Designing a nanobody against a DUF5655 domain-containing protein

This site on a DUF5655 domain-containing protein poses a mixed chemical problem: aromatic rings and prolines offer surface to bury, while nearby lysines and polar groups need water or a bonding partner. All structures and outcomes here come from computation, and none was measured in an experiment.

Target sequence: MNPSTHEEYFASASPEARPLLQAIQKKVEELLPNASRCISYKMPAFKQEQVFFYFAAFKKHIGVYPPVTNDAALIKELAPYRGEKGNLSFPFGEPLPIELIGRVALALARQYTSK

Starting nanobody: QVQLVESGGGLVQAGGSLRLSCAASGSIDILFEVGWYRQAPGKQRELVAAIMMTVRPSYADSVKGRFTISRGNAKNTVYLQMNSLSVEDTAVYYCAATFIDLGSDSPDDLSSVYWGQGTQVTVSS

A model of the two together, with the target as the first chain:
């Protein structure tokens, strides 16, 4: 329906999506222990001063938002997953690049954190 | 069904300020990007400011330092604060938005652009 926590969102997710969502949550918390879980725009997200990382399950993929814009090397590595607007898609039928996603979270935390 | 309604326009003296609002209603999808555009008499519509999700504002050179776009905490509302207005800022101001469709098979499956009906801003000398 309208989940208020990551756990509620994950419980309503498909069997393919749920372990991927859980892996992303764990990786982000490992790398950014001061970030807080939240639900923003009906998606699980992480915030510090403001929300910087959104991830959601679609029918056949995990989406990650907003686009990375301040790390040209990372953007090049993201090319297989990056759409026209810079949002990321990780299909269920492929290995989840969890270490790369972790670097996305770090980049976005820097991009949307003052100084 | 998404509707965008602009408000906050009006008549203001040069040097003054106005705050425009763009309210999105009826949407359950994620508001991805909102832009403010303006169209002065006899000119083409031009982008003035944009904001992606809750962050990453961008501005036309002609308004940098004078205009600020922001997302409101209540509902799906975006603001344009306009300071140091001059007669050259006189125009109809429109908001435009795109949304992420959570029911799609693709994360970049953005909606077509929705437009508001516009709000008149008139700056007198």
């Amino acid at each position: 329906m309208n989940p208020s926590t990551h756990e509620e969102y994950f419980a309503s997710a498909s069997p393919e999506a749920r372990p991927l969502l859980q892996a992303i949550q764990k990786k982000v918390e490992e790398l950014l222990p001061n970030a807080s879980r939240c639900i923003s725009y009906k998606m699980p997200a992480f915030k510090q001063e403001q929300v910087f990382f959104y991830f959601a399950a679609f029918k056949k993929h995990i989406g990650v938002y907003p686009p990375v814009t301040n790390d040209a090397a990372l953007i090049k590595e993201l090319a297989p997953y990056r759409g026209e607007k810079g949002n990321l898609s990780f299909p269920f039928g492929e290995p989840l690049p969890i270490e790369l996603i972790g670097r996305v979270a770090l980049a976005l935390a820097r991009q949307y954190t003052s100084k | 069904q998404v509707q965008l309604v602009e408000s906050g326009g009006g008549l203001v003296q040069a040097g003054g300020s106005l705050r425009l609002s763009c309210a999105a209603s009826g949407s359950i999808d994620i508001l991805f990007e909102v832009g403010w555009y303006r169209q002065a008499p006899g000119k083409q519509r031009e982008l003035v400011a944009a904001i992606m999700m809750t962050v990453r504002p961008s501005y036309a050179d002609s308004v940098k330092g004078r205009f600020t776009i922001s997302r409101g905490n209540a509902k799906n509302t975006v603001y344009l604060q306009m300071n140091s207005l001059s007669v050259e800022d006189t125009a109809v101001y429109y908001c435009a938005a795109t949304f992420i469709d959570l029911g799609s098979d693709s994360p970049d499956d953005l909606s077509s652009v929705y437009w508001g009906q516009g709000t008149q801003v008139t700056v007198s000398s």

Numbering is sequential along each chain, with no antibody scheme. Residues belong to the binder unless marked as the target's. Each variant is built on and compared with the baseline, the best design so far.

1. Q: Will p.Thr54Ile + p.Val55Ala + p.Ile100Glu let the binder engage the target more strongly? A: No, less strongly, by prediction. In the baseline, Thr54 rests against target Tyr41, Val55 against target Tyr112, and Ile100 against target Phe58 and Tyr65. The variant cannot be placed reliably; a charge beside those rings may be costly.

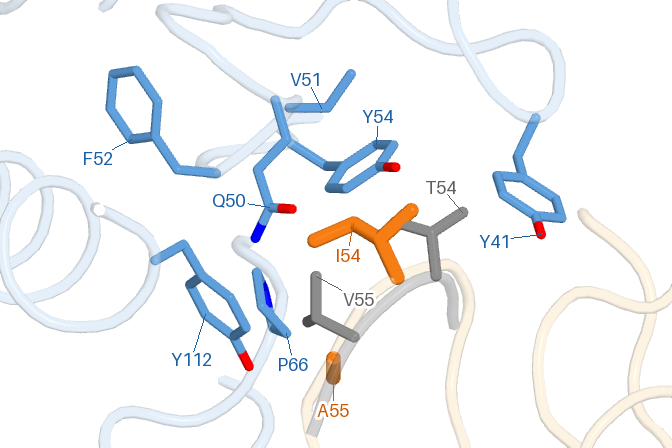
p.Thr54Ile + p.Val55Ala near target Tyr41 and Tyr112, with old side chains gray, new ones orange and target residues blue. Only one of the repeated predictions is pictured each time, with dashes for its possible hydrogen bonds; the description keeps to bonds found in a majority of the models.

2. Q: Give me a call on p.Phe32Tyr + p.Met53Leu + p.Arg56Ile: keep, cut, or indifferent? A: Keep; predicted binding improves. Tyr32 adds a hydrogen bond to target Asn87, Leu53 gains a backbone hydrogen bond with target Tyr41, and Ile56 lies against target Tyr112, which arginine only grazed. Any of these could help, and all three substitutions enter the baseline.

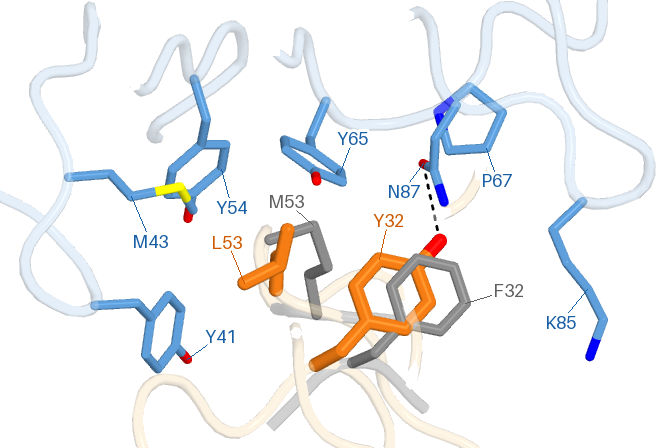
p.Met53Leu + p.Phe32Tyr with target Tyr41, Tyr54 and Asn87.

3. Q: Does p.Leu53Ile + p.Thr54Asn + p.Ile56Arg leave the target bound more firmly than the baseline does? A: No, less firmly in the model. No dependable arrangement emerges. The variant may disturb Leu53's fit against target Tyr41 and Tyr54, or miss Ile56's nonpolar contact with target Tyr112.

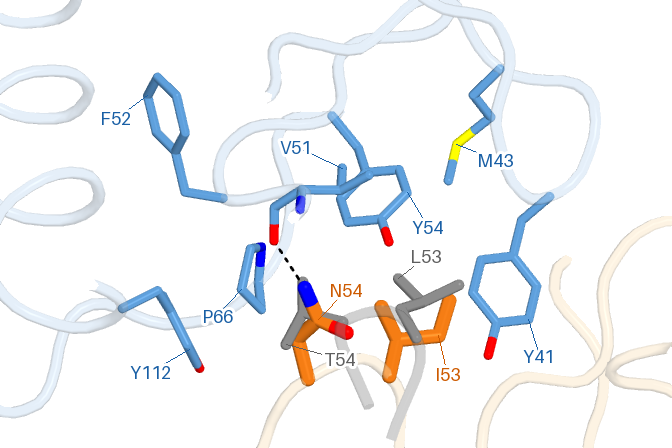
p.Thr54Asn + p.Leu53Ile beside target Tyr41, Val51 and Tyr54.

4. Q: True or false: p.Ile28Ser + p.Thr54Asn + p.Ser106Gln would cost the binder some binding. A: False; it gains predicted binding. Ser28 forms a backbone hydrogen bond with target Lys42, and Asn54 meets target Tyr41, whereas threonine made only glancing contacts. Gln106 still just brushes target His61, but neighbouring Asp105 now reaches target Lys59. All three substitutions carry forward, their separate contributions unknown.

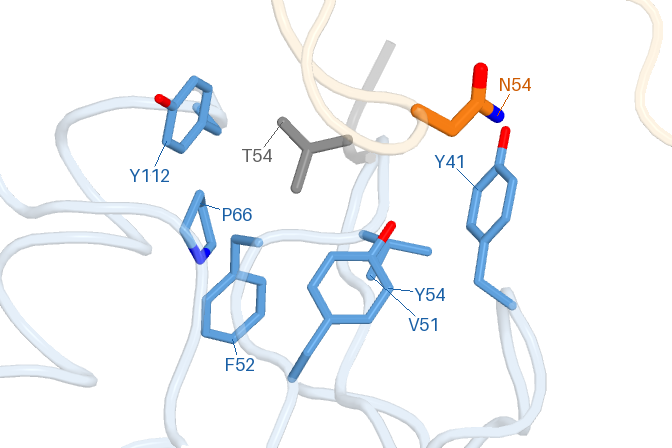
p.Thr54Asn among target Tyr41, Val51 and Tyr54.

5. Q: How does p.Asp109Pro + p.Leu110Ile alter the way the binder recognises the target? A: Modelled recognition improves. Pro109 stays against target Phe58 but gives up aspartate's hydrogen bonds to target His61 and Tyr65. Ile110 adds a backbone hydrogen bond with target Lys85 and contact with target Asn87. Leu102 settles onto target Lys42, Met43 and Phe58, though Ser28 loses its bond. Proline may stiffen CDR3 in a useful shape. Both substitutions join the baseline.

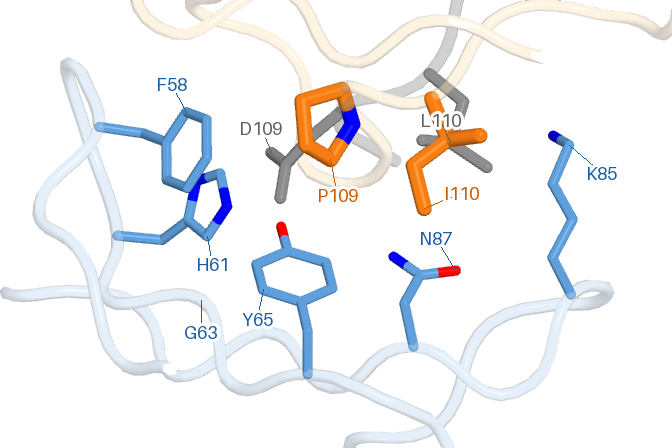
p.Asp109Pro + p.Leu110Ile with target Phe58, Lys85 and Asn87.

6. Q: Will p.Ile30Asn + p.Tyr32His + p.Asp108Thr make the binder engage more strongly? A: No, far less strongly, as computed. The substitutions remove the side chains that cover target Tyr41, Lys42 and Tyr65, and the charge that pairs with target Lys85. Any of these losses could matter, but the variant's placement is uncertain.

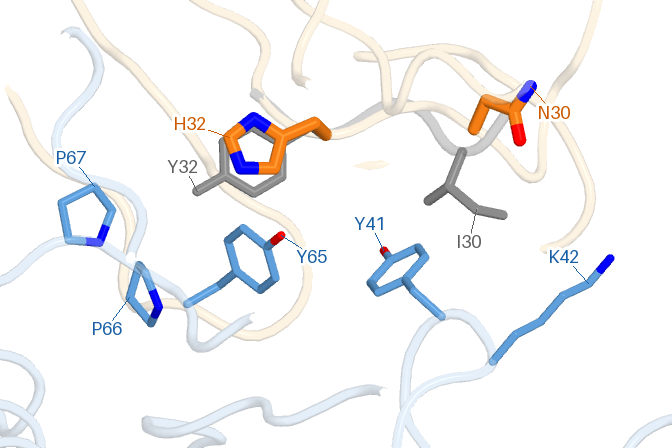
p.Tyr32His + p.Ile30Asn laid onto the baseline's pose, near target Tyr41, Lys42 and Tyr65.

7. Q: Keep, cut, or indifferent on p.Leu53Ile + p.Asn54Thr? A: Cut; predicted binding worsens greatly. Ile53 loses target Met43. Thr54 loses asparagine's contacts with target Tyr41 and Val51 and its backbone hydrogen bond with target Tyr54. Both new side chains branch next to the backbone, which may suit this stretch of CDR2 poorly.

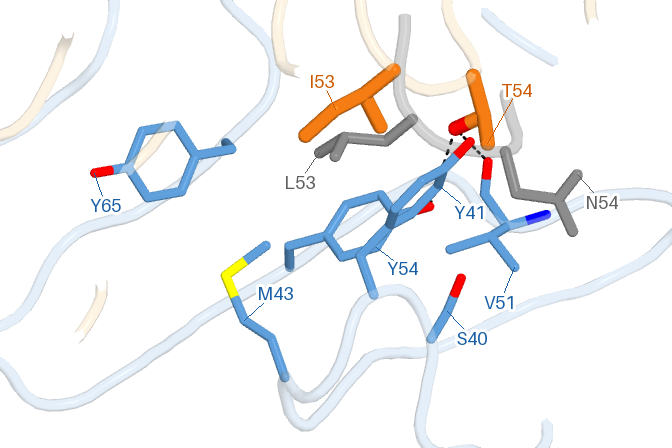
p.Leu53Ile + p.Asn54Thr near target Tyr41, Met43 and Tyr54.

8. Q: I'm curious: does p.Val55Arg + p.Gln106Ser + p.Ile110Tyr leave the target more firmly bound? A: No, the expected hold is less firm. Arg55 gives up valine's packing against target Pro66 and Tyr112, while position 106 stays peripheral. Tyr110 reaches target Tyr65 and hydrogen-bonds to target Asn87, but backbone bonds with target Lys85 and Tyr54 disappear. The losses apparently outweigh the gains.

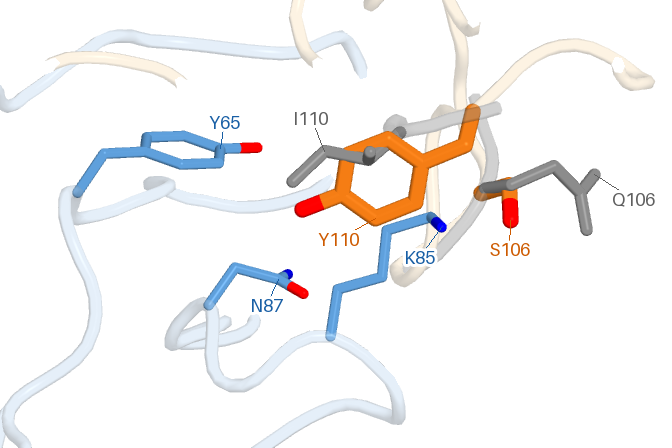
p.Ile110Tyr + p.Gln106Ser with target Tyr65, Lys85 and Asn87.

9. Q: True or false: p.Ile30Tyr + p.Tyr32Val + p.Leu102Val would cost binding. A: True, much predicted binding is lost. Without a trustworthy structure, the reasons are tentative: the valines may fall short of target Tyr65, Met43 and Phe58, while Tyr30 may crowd target Tyr41.

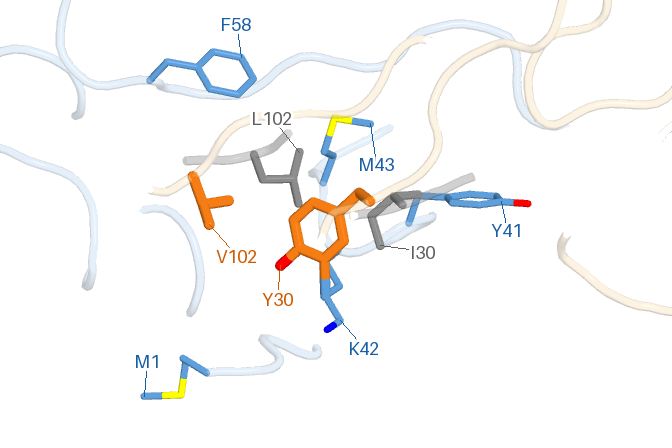
p.Leu102Val + p.Ile30Tyr near target Tyr41, Met43 and Phe58.

10. Q: How does p.Met52Glu + p.Leu53Ile + p.Val55Gly alter recognition? A: Computed recognition worsens sharply. Glu52 trades methionine's packing against target Pro66 and Pro67 for a hydrogen bond to target Tyr112. Ile53 gains backbone bonds but loses target Met43, and Gly55 makes no lasting contact. The added hydrogen bonds seem a poor exchange for nonpolar burial.

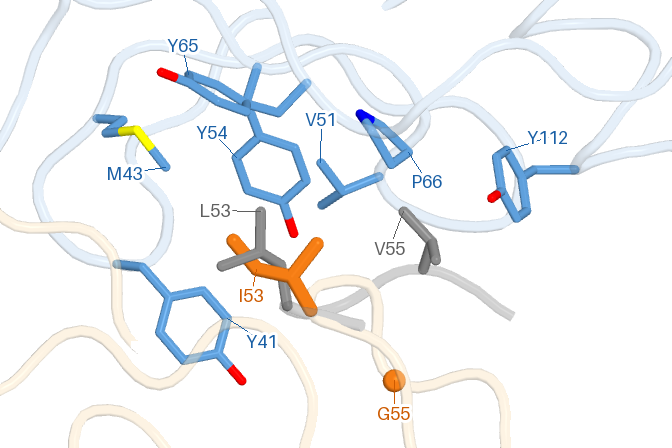
p.Leu53Ile + p.Val55Gly with target Met43, Pro66 and Tyr112.

11. Q: Will p.Leu53Tyr + p.Ser104Tyr strengthen engagement? A: No, predicted engagement is far weaker. In the baseline, Leu53 nestles among target Tyr41, Met43 and Tyr54, and Ser104 bonds backbone to backbone with target Lys59. Bulky rings might disrupt either arrangement, though the variant has no reliable geometry to inspect.

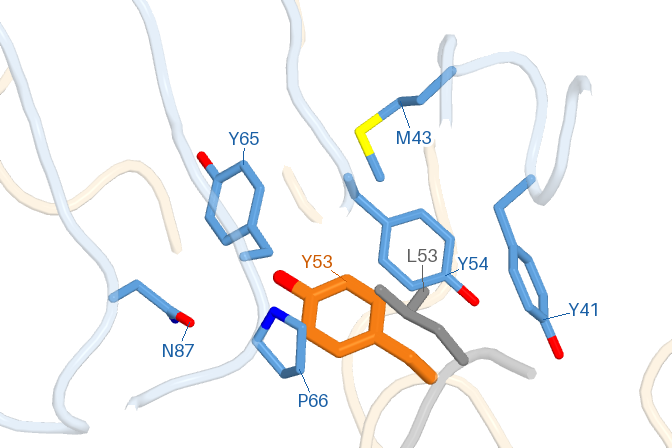
p.Leu53Tyr among target Tyr41, Met43 and Tyr54.

12. Q: What is the call on p.Pro107Leu + p.Pro109Met: keep, cut, or indifferent? A: Cut; modelled binding falls steeply. Leu107 touches target His61 and Ser89 but lacks proline's backbone bond with the histidine. Met109 leaves target Phe58, and Asp108's salt bridge to target Lys85 breaks. The prolines may hold CDR3 in register.

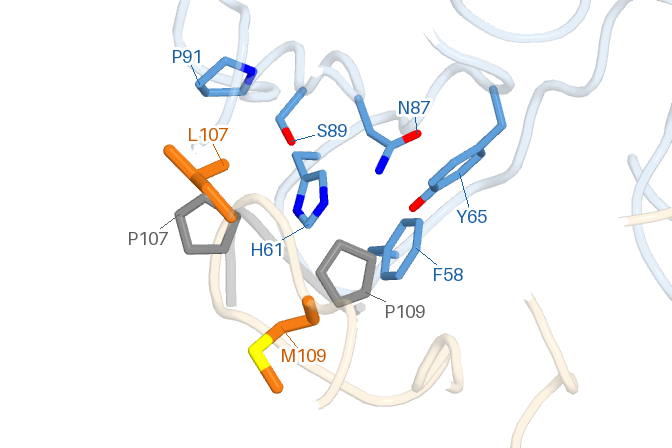
p.Pro109Met + p.Pro107Leu near target Phe58, His61 and Ser89.

13. Q: Is the target held more firmly after p.Val34Ala + p.Ile56Arg? A: No, far less firmly, by prediction. Ile56 lies along target Gln50, Tyr112, Thr113 and Ser114, whereas arginine merely skims the first two. Position 34 has no steady target contact either way, so any effect there is probably indirect. Neither change obviously explains why CDR3 also loses contacts.

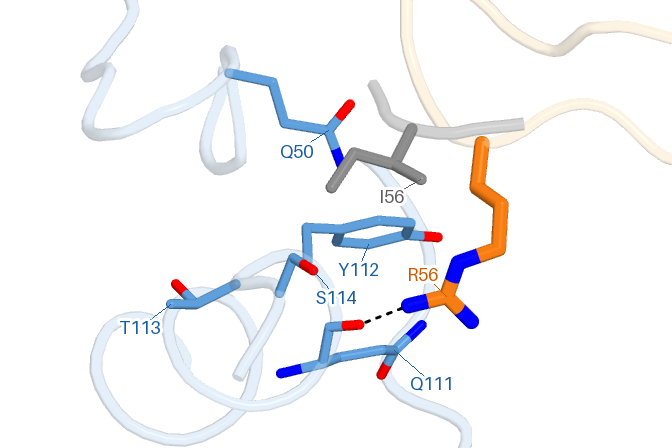
p.Ile56Arg beside target Gln50, Tyr112 and Thr113.

14. Q: True or false: p.Ile100Val + p.Asp105Gln + p.Pro109Met would sacrifice some binding. A: True, and the computed loss is large. Baseline Ile100 and Pro109 both touch target Phe58, and Asp105 lies against target Lys59. The variant's position is unresolved, but reduced packing, lost charge or a looser loop could each contribute.

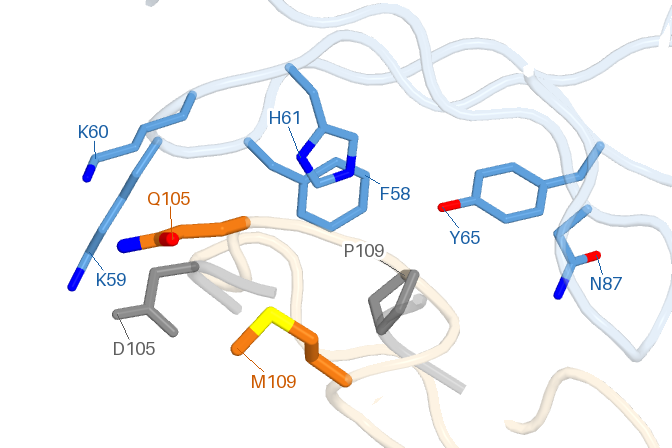
p.Asp105Gln + p.Pro109Met with target Phe58, Lys59 and His61.

15. Q: What does p.Tyr32Leu + p.Leu53Trp + p.Asp101Ile do to recognition? A: Predicted recognition becomes much worse. Leu32 loses target Tyr65, Trp53 exchanges target Met43 for target Pro66, and position 101 still hardly reaches target Phe58. The binder shifts and Asn54 loses its backbone bond, perhaps to make room for tryptophan.

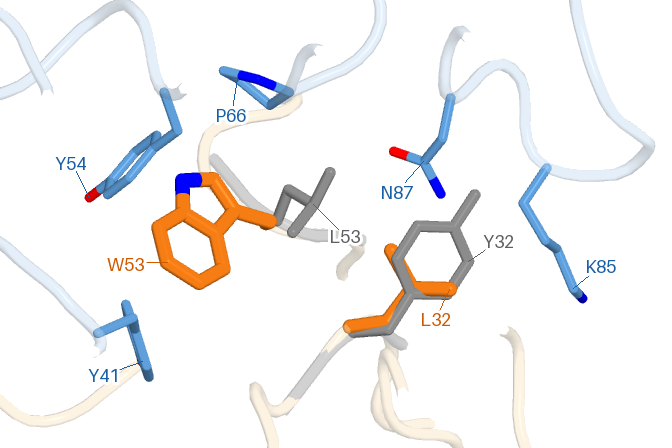
p.Leu53Trp + p.Tyr32Leu near target Tyr41, Pro66 and Asn87, with the old binder laid onto the new pose.

16. Q: Will p.Val55Gly + p.Ile56Arg let the binder engage more strongly? A: No, far less strongly in the model. Both positions lose their packing against target Tyr112, and Met52 leaves target Pro66 and Pro67. Gains elsewhere, including a salt bridge from Glu33 to target Lys85, apparently cannot compensate.

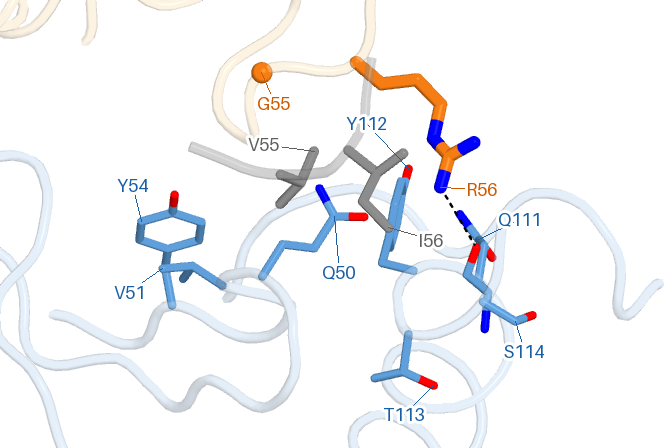
p.Ile56Arg + p.Val55Gly near target Gln50, Tyr54 and Tyr112.

The best design is variant 5, carrying p.Ile28Ser + p.Phe32Tyr + p.Met53Leu + p.Thr54Asn + p.Arg56Ile + p.Ser106Gln + p.Asp109Pro + p.Leu110Ile. Its predicted binding is far better than the starting nanobody's, with moderate confidence in the interface.

Final sequence: QVQLVESGGGLVQAGGSLRLSCAASGSSDILYEVGWYRQAPGKQRELVAAIMLNVIPSYADSVKGRFTISRGNAKNTVYLQMNSLSVEDTAVYYCAATFIDLGSDQPDPISSVYWGQGTQVTVSS

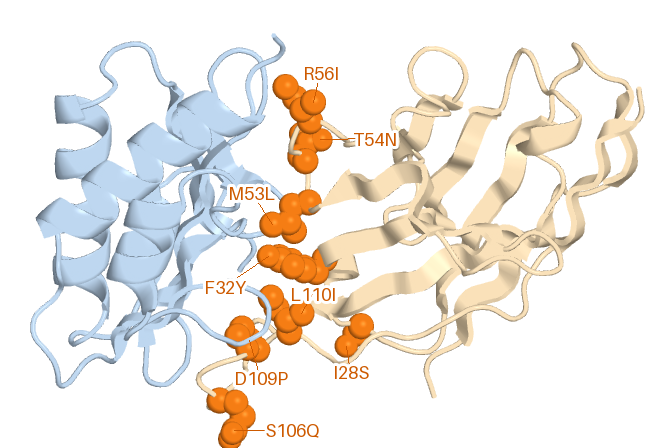
The final complex, with the target pale blue, the binder pale orange and side chains that differ from the start as orange spheres.

What does this target want from a binder? Because the substitutions come in groups, preferences at single positions are inferences. In CDR2, the predictions favor Leu53 among target Tyr41, Met43 and Tyr54, with Asn54 supplying a backbone hydrogen bond. Nonpolar Met52, Val55 and Ile56 cover target Pro66, Pro67 and Tyr112. Ile30 in CDR1 and framework Arg71 also meet target Tyr41, while aromatic Tyr32 meets target Tyr65.

In CDR3, they favor aliphatic Ile100 and Leu102 around target Phe58, prolines at 107 and 109, and acidic Asp108 with nonpolar Ile110 at target Lys85. They disfavor variants carrying isoleucine or large rings at 53, arginine at 56, tiny or charged residues at 55, glutamate at 52 or 100, or methionine at 109.